A binder for this tail assembly chaperone faces a mixed chemical problem. The target presents strand edges whose backbones need hydrogen-bond partners, helices with hydrophobic side chains to cover, and charges of both signs around them. All structures and binding outcomes here are computed predictions, with no experimental measurement behind them.

Target sequence: MMQFTQVDEDAYDVRVNLNTISRIGEAFDALVASGSADERDETLRNSFNGAYAKLTQPETEKVEESDSGLE

Starting minibinder, 86 residues: SILARIKRLTEKSTFFISEAPGGDALIRVNSFEGPLALLLAAKAPEVPSNPKAERRIERKIRRKLERKIKNGKNFEFDVDDVEVDN

Here is the predicted structure of the unmutated complex.
Amino acid sequence: MMQFTQVDEDAYDVRVNLNTISRIGEAFDALVASGSADERDETLRNSFNGAYAKLTQPETEKVEESDSGLE
Amino acid sequence: SILARIKRLTEKSTFFISEAPGGDALIRVNSFEGPLALLLAAKAPEVPSNPKAERRIERKIRRKLERKIKNGKNFEFDVDDVEVDN
Repeated sequence: MMQFTQVDEDAYDVRVNLNTISRIGEAFDALVASGSADERDETLRNSFNGAYAKLTQPETEKVEESDSGLE
Repeated sequence: SILARIKRLTEKSTFFISEAPGGDALIRVNSFEGPLALLLAAKAPEVPSNPKAERRIERKIRRKLERKIKNGKNFEFDVDDVEVDN
């Protein structure tokens, strides 16, 4: 189940549950594994899988991820 | 393939993924094609590696999406409601 809200003429907010974000991430994993992916496809894959990881993270393990410049 | 189609649909789209209340994710998409890409990605595990089947499922999803967009600014889409014909 995916819930769409049009927020502008060419823009949407799409709310997805864990199962759905996992399925989207798997599709991008397959795209990257296919050998046809570029760096942009990998970034998208990482974003979807990163969101899944954050949503499944136990609360005691959620270190406040600052954009703290671990650089 | 359906994966190649997903890639093509995302080329002109920007996605921003964040957390939503209740353990959901929220995806902001700045294009008309991005919603279709997400729907195809969610459906992809069920679609046979067959060009005819892939085109048919994309057409079904696209048509349903277009009708829902035309009918209102808020809608739900369940990709499991779209049957895969072999």

The binder's second and third strands pair with target strands, while its first two helices lie against the target's helices. Each design mutates the baseline, meaning the best binder so far.

The first design changes lysine 7 to histidine, alanine 25 to aspartate, arginine 28 to asparagine and alanine 42 to tryptophan. Lys7 forms salt bridges with target Asp38 and Asp41, Ala25 touches target Ile21, Arg28 pairs with target Asp13, and Ala42 has a backbone hydrogen bond to target Arg23. Predicted binding is far weaker, and the baseline stays. No reliable bound arrangement emerges, so lost salt bridges, buried charge and crowding are only possible explanations.

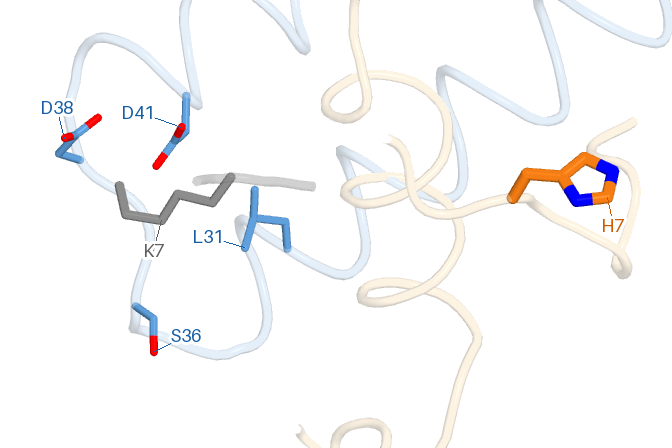
Lysine 7 to histidine, overlaid on the earlier pose near target Leu31, Asp38 and Asp41, with the old side chain gray, the new one orange and target residues blue. Throughout, dashed lines are the polar contacts of just the one model drawn; the description keeps to bonds found in a majority of the models.

Next come glycine 23 to lysine, isoleucine 27 to valine, valine 29 to alanine and proline 35 to leucine. Gly23 grazes target Leu18 and Leu55, Ile27 contacts target Val16 and Phe48, Val29 pairs with the backbone of target Tyr12, and Pro35 rests on target Phe4 and Tyr12. This design is predicted to bind better and becomes the baseline. Lys23 lies against Leu18 and hydrogen-bonds to the Leu55 backbone, the strand pairing survives, and Leu35 covers the same rings. Added loop contacts or a steadier helix may help, but no mutation is isolated.

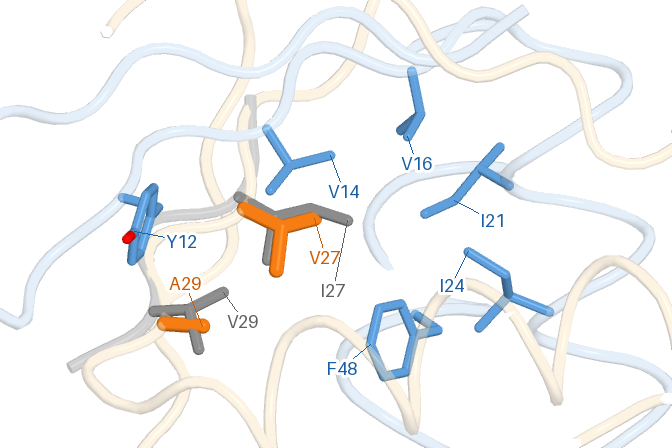
Isoleucine 27 to valine and valine 29 to alanine, with target Tyr12, Val14, Val16 and Phe48.

Valine 27 to phenylalanine and leucine 35 to methionine revisit two of those positions, which touch target Phe48 and target Phe4 and Tyr12, respectively. The modelled interaction gets weaker, so neither is kept. Both new residues retain those partners, but binder Ile17 loses Phe48 and binder Glu19 loses target Leu55. The larger ring may displace the neighbouring strand.

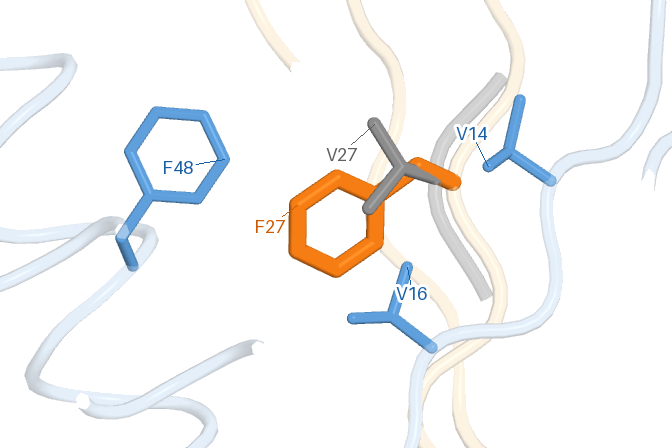
Valine 27 to phenylalanine beside target Val14, Val16 and Phe48.

Asparagine 30 to aspartate alters a loop residue that only brushes target Asp10 and Ala11. Predicted binding is about the same, and Asn30 stays. The aspartate makes equally little contact, which suggests that its charge remains mostly in water.

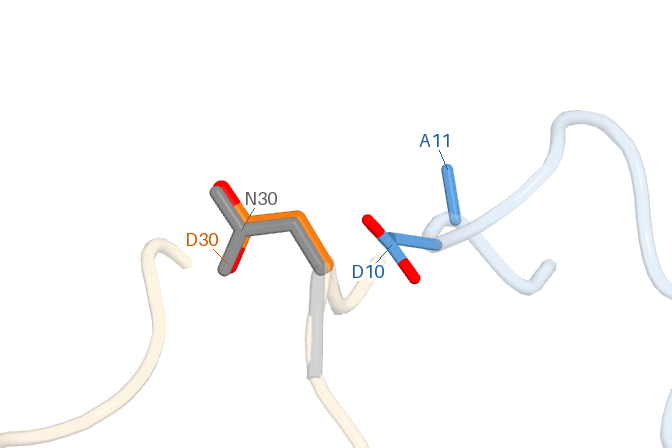
Asparagine 30 to aspartate near target Asp10 and Ala11.

In the second strand, aspartate 24 to asparagine replaces a residue that touches target Arg15 and Val16 and forms a salt bridge with the arginine. The modelled interaction is essentially unchanged, and the baseline stands. Asn24 keeps the packing without the salt bridge, so that ion pair probably contributes little net stability.

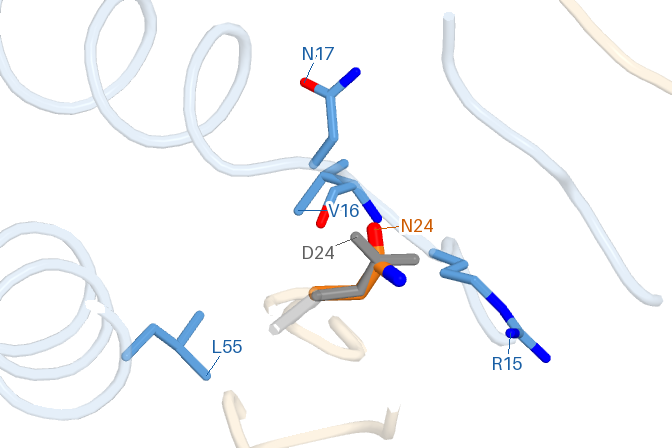
Aspartate 24 to asparagine beside target Arg15, Val16 and Asn17.

Proline 45 to lysine changes a second-helix residue with no consistent target contact. The design is predicted to bind more tightly, and Lys45 joins the baseline. It forms a salt bridge with target Glu26, the likely source of the gain, although removing a proline may also favor the helix.

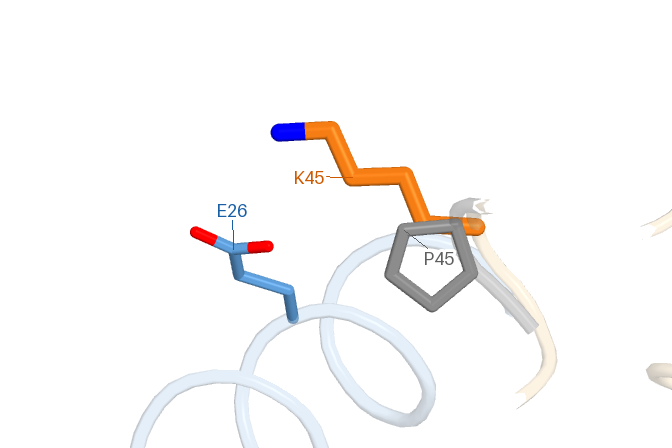
Proline 45 to lysine with target Glu26.

Alanine 41 to valine is paired with isoleucine 69 to tryptophan. Ala41, in the second helix, meets target Ile24, and Ile69, in the third, meets target Tyr12. The pair underperforms in silico and is dropped. Trp69 still touches Tyr12, and Val41 adds target Ala27 and Phe28, but binder Lys7 and Thr10 lose packing. Extra bulk at position 41 may push the first helix off its site.

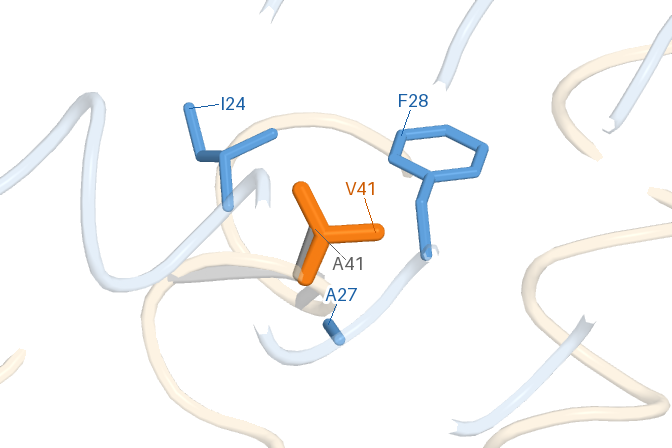
Alanine 41 to valine among target Ile24, Ala27 and Phe28.

Isoleucine 17 to methionine and leucine 38 to isoleucine alter two residues that contact target Phe48, with Leu38 also touching target Val14. Predicted binding holds level, and the baseline is retained. Met17 keeps Phe48 and adds target Ser47, while Ile38 shifts to target Met2. One set of hydrophobic contacts seems to substitute for another.

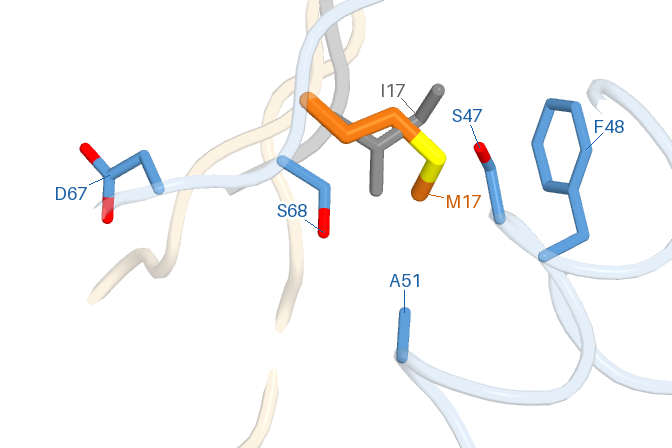
Isoleucine 17 to methionine near target Ser47, Phe48 and Ala51.

Another design combines phenylalanine 15 to leucine with alanine 44 to glycine. Phe15, in the first strand, covers target Leu44, and Ala44, in the second helix, skims target Ala27. It is predicted to bind worse and is set aside. Leu15 still reaches the target leucine, whereas Gly44 has no lasting contact. Leucine buries less surface than phenylalanine and glycine loosens helices, so either could be responsible.

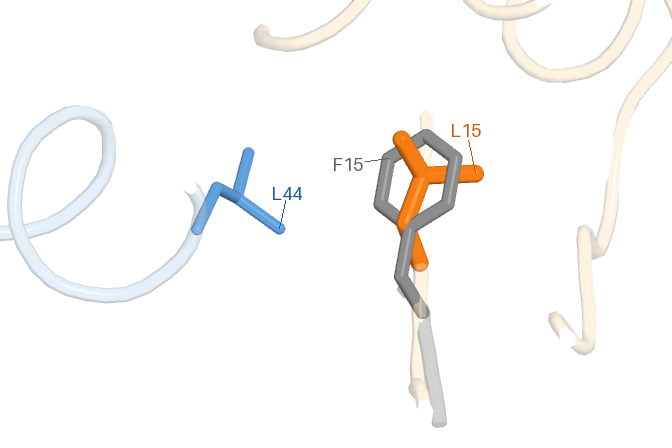
Phenylalanine 15 to leucine beside target Leu44.

Alanine 41 to phenylalanine comes with asparagine 74 to histidine. Ala41 sits against target Ile24, and Asn74, in the third strand, hydrogen-bonds to target Thr5. Predicted binding is weaker, and both are discarded. His74 keeps its bond and adds one to the backbone of target Phe4. Phe41 gains target Ala27 and Phe28, while binder Lys7 and Thr10 again lose packing. The repeated pattern suggests crowding at position 41, though neither design tests it alone.

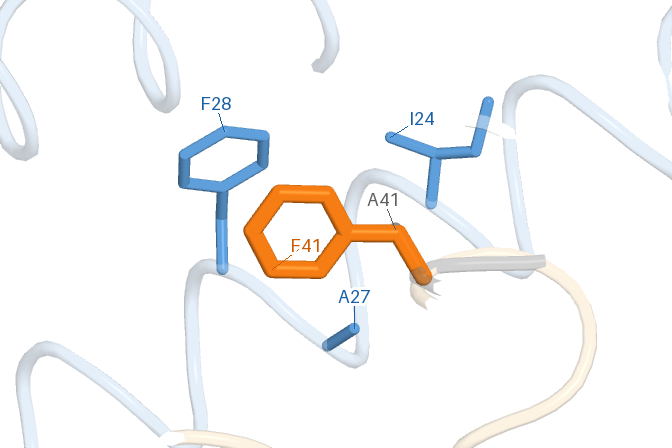
Alanine 41 to phenylalanine among target Ile24, Ala27 and Phe28.

The next mutations are lysine 7 to asparagine, isoleucine 17 to arginine, leucine 26 to histidine and lysine 45 to asparagine. On the target, Lys7 pairs with Asp38 and Asp41, Ile17 touches Phe48, Leu26 lies across Asp13 and Arg15, and Lys45 pairs with Glu26. The design is predicted to bind more weakly and is not adopted. Asn7 hydrogen-bonds to target Ser36 and Asp41, His26 keeps only Arg15, and Arg17 and Asn45 find no stable partner. Lost charge pairing and hydrophobic cover plausibly share the blame.

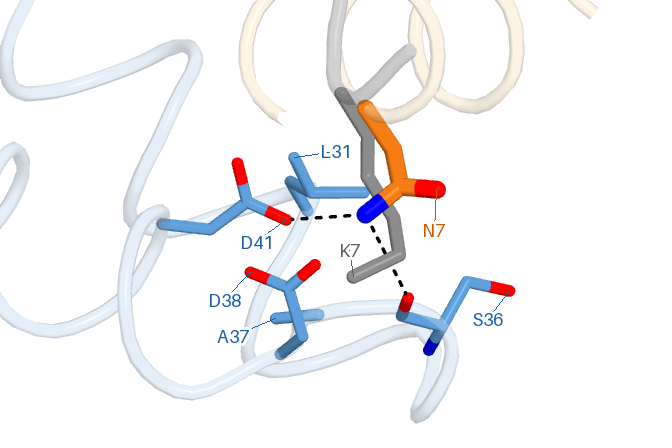
Lysine 7 to asparagine near target Leu31, Ser36, Asp38 and Asp41.

Alanine 29 to phenylalanine changes a second-strand residue whose backbone pairs with target Tyr12. The modelled interaction gets much weaker, so Ala29 remains. Phe29 preserves the pairing and adds contact with target Val14, while binder Thr10 loses target Phe28. These contacts hardly explain so large a drop. Since both valine and alanine are accommodated here, the ring may simply be too big.

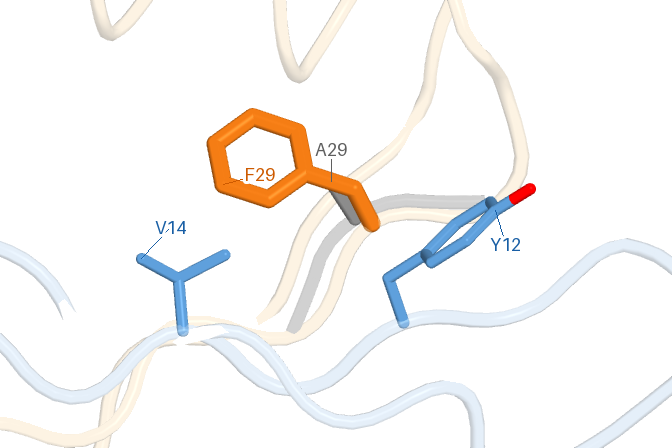
Alanine 29 to phenylalanine beside target Tyr12 and Val14.

Now consider glutamate 11 to phenylalanine, asparagine 30 to glutamine, isoleucine 69 to valine and aspartate 78 to asparagine. Glu11 forms a salt bridge with target Arg40 but lies near the like charge of target Asp38. Asn30 grazes target Asp10 and Ala11, Ile69 touches target Tyr12, and Asp78 touches target Met1. In silico, the combination underperforms, leaving the baseline in place. Phe11 rests on Arg40 without charge pairing, Val69 scarcely reaches Tyr12, and the other two keep their contacts. Positions 11 and 69 are therefore the likelier causes.

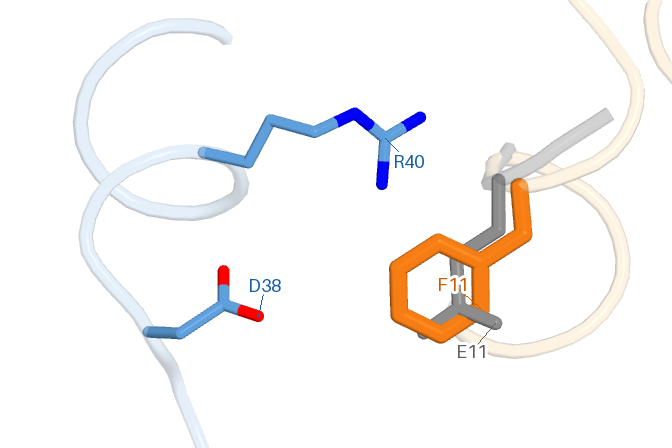
Glutamate 11 to phenylalanine with target Asp38 and Arg40.

Leucine 3 to isoleucine and leucine 26 to methionine replace a first-helix residue on target Ala30 and Leu31 and a strand residue on target Asp13 and Arg15. The design is predicted to bind about equally well, and the baseline stays. Ile3 adds target Ala27 and Met26 adds target Val14, gains perhaps offset by packing lost at binder Lys7 and Thr10.

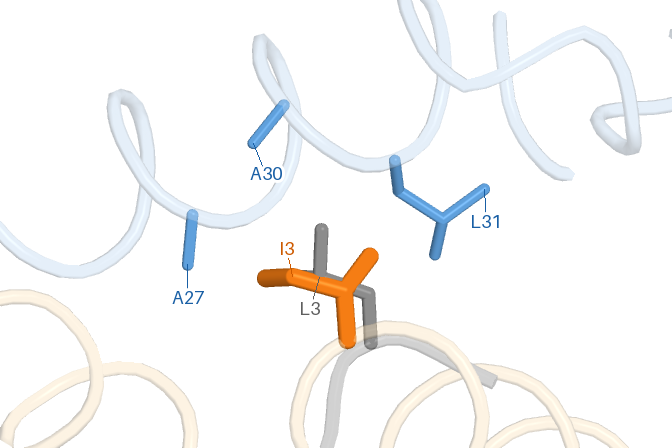
Leucine 3 to isoleucine near target Ala27, Ala30 and Leu31.

Glutamate 11 to alanine, isoleucine 17 to valine, alanine 25 to glutamate and valine 79 to alanine are made together. Glu11 pairs with target Arg40, Ile17 contacts target Phe48, Ala25 bonds to the backbone of target Val16, and Val79 lightly touches target Arg23. Predicted binding is far weaker, and none is carried forward. Ala11 loses the salt bridge, Val17 trades Phe48 for target Ser47, and Ala79 has no regular contact. Glu25 presses against target Ile21 and Ala51, where desolvating a carboxylate is probably costly. The earlier design containing Asp25 fits this reading, although both carry other mutations.

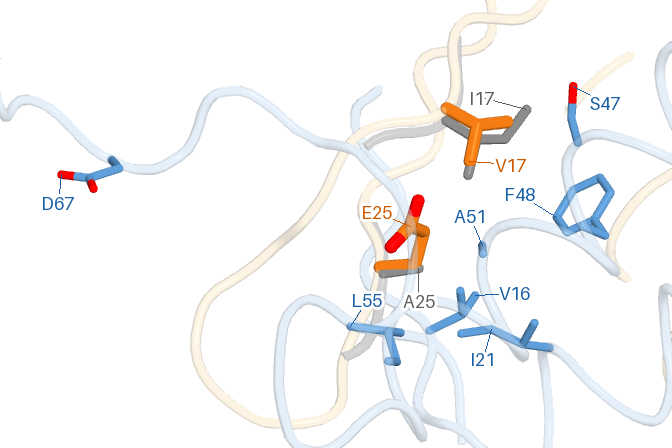
Alanine 25 to glutamate and isoleucine 17 to valine, with target Val16, Ile21, Ser47, Phe48 and Ala51.

Aspartate 24 to asparagine returns alongside phenylalanine 32 to isoleucine. Asp24 has its salt bridge to target Arg15, while Phe32, in the second helix, has no persistent target contact. This design outperforms the baseline in silico, and both mutations are kept. Asn24 again gives up the salt bridge, and Ile32 settles against target Tyr12. Because Asn24 alone made little difference earlier, the new hydrophobic contact is the likelier reason.

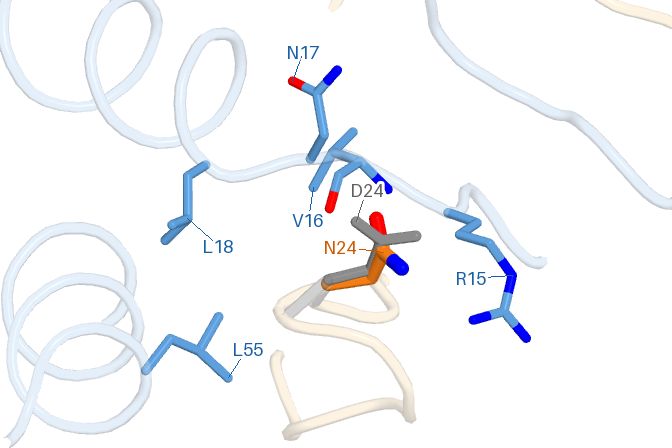
Aspartate 24 to asparagine with target Arg15, Val16, Asn17 and Leu18.

That design is the best overall, with a confidently modelled interface and predicted binding far stronger than at the start. It carries Lys23, Asn24, Val27, Ala29, Ile32, Leu35 and Lys45.

Final sequence: SILARIKRLTEKSTFFISEAPGKNALVRANSIEGLLALLLAAKAKEVPSNPKAERRIERKIRRKLERKIKNGKNFEFDVDDVEVDN

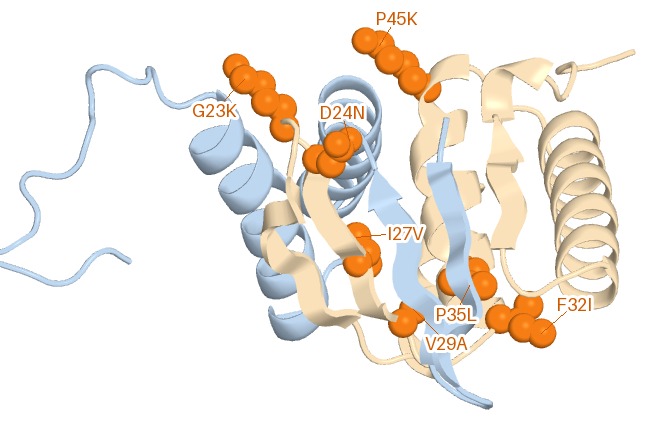
The whole final complex, with the target pale blue, the binder pale orange and side chains that differ from the start as orange spheres.

Against this target, the predictions favor a binder that pairs backbones along two strands: binder positions 25, 27 and 29 with target Val16, Val14 and Tyr12, and positions 73, 75 and 77 with target Gln6, Phe4 and Met2. They favor hydrophobic side chains around this frame, with Phe15 on target Leu44, medium-sized ones at 17, 27 and 38 around target Phe48, and Ile32 and Leu35 on target Tyr12. Complementary charges suit the rim, notably Lys45 facing target Glu26 and probably Lys7 facing target Asp38 and Asp41, whereas position 24 needs no charge.

The predictions also favor keeping binder positions 25, 29 and 41 small. The clearest thing to avoid is an aromatic ring at 29. Designs with several mutations further argue against an acid at 25, a charge at 17 and added bulk at 27 or 41, since a larger side chain can keep or gain contacts of its own while its neighbours lose theirs.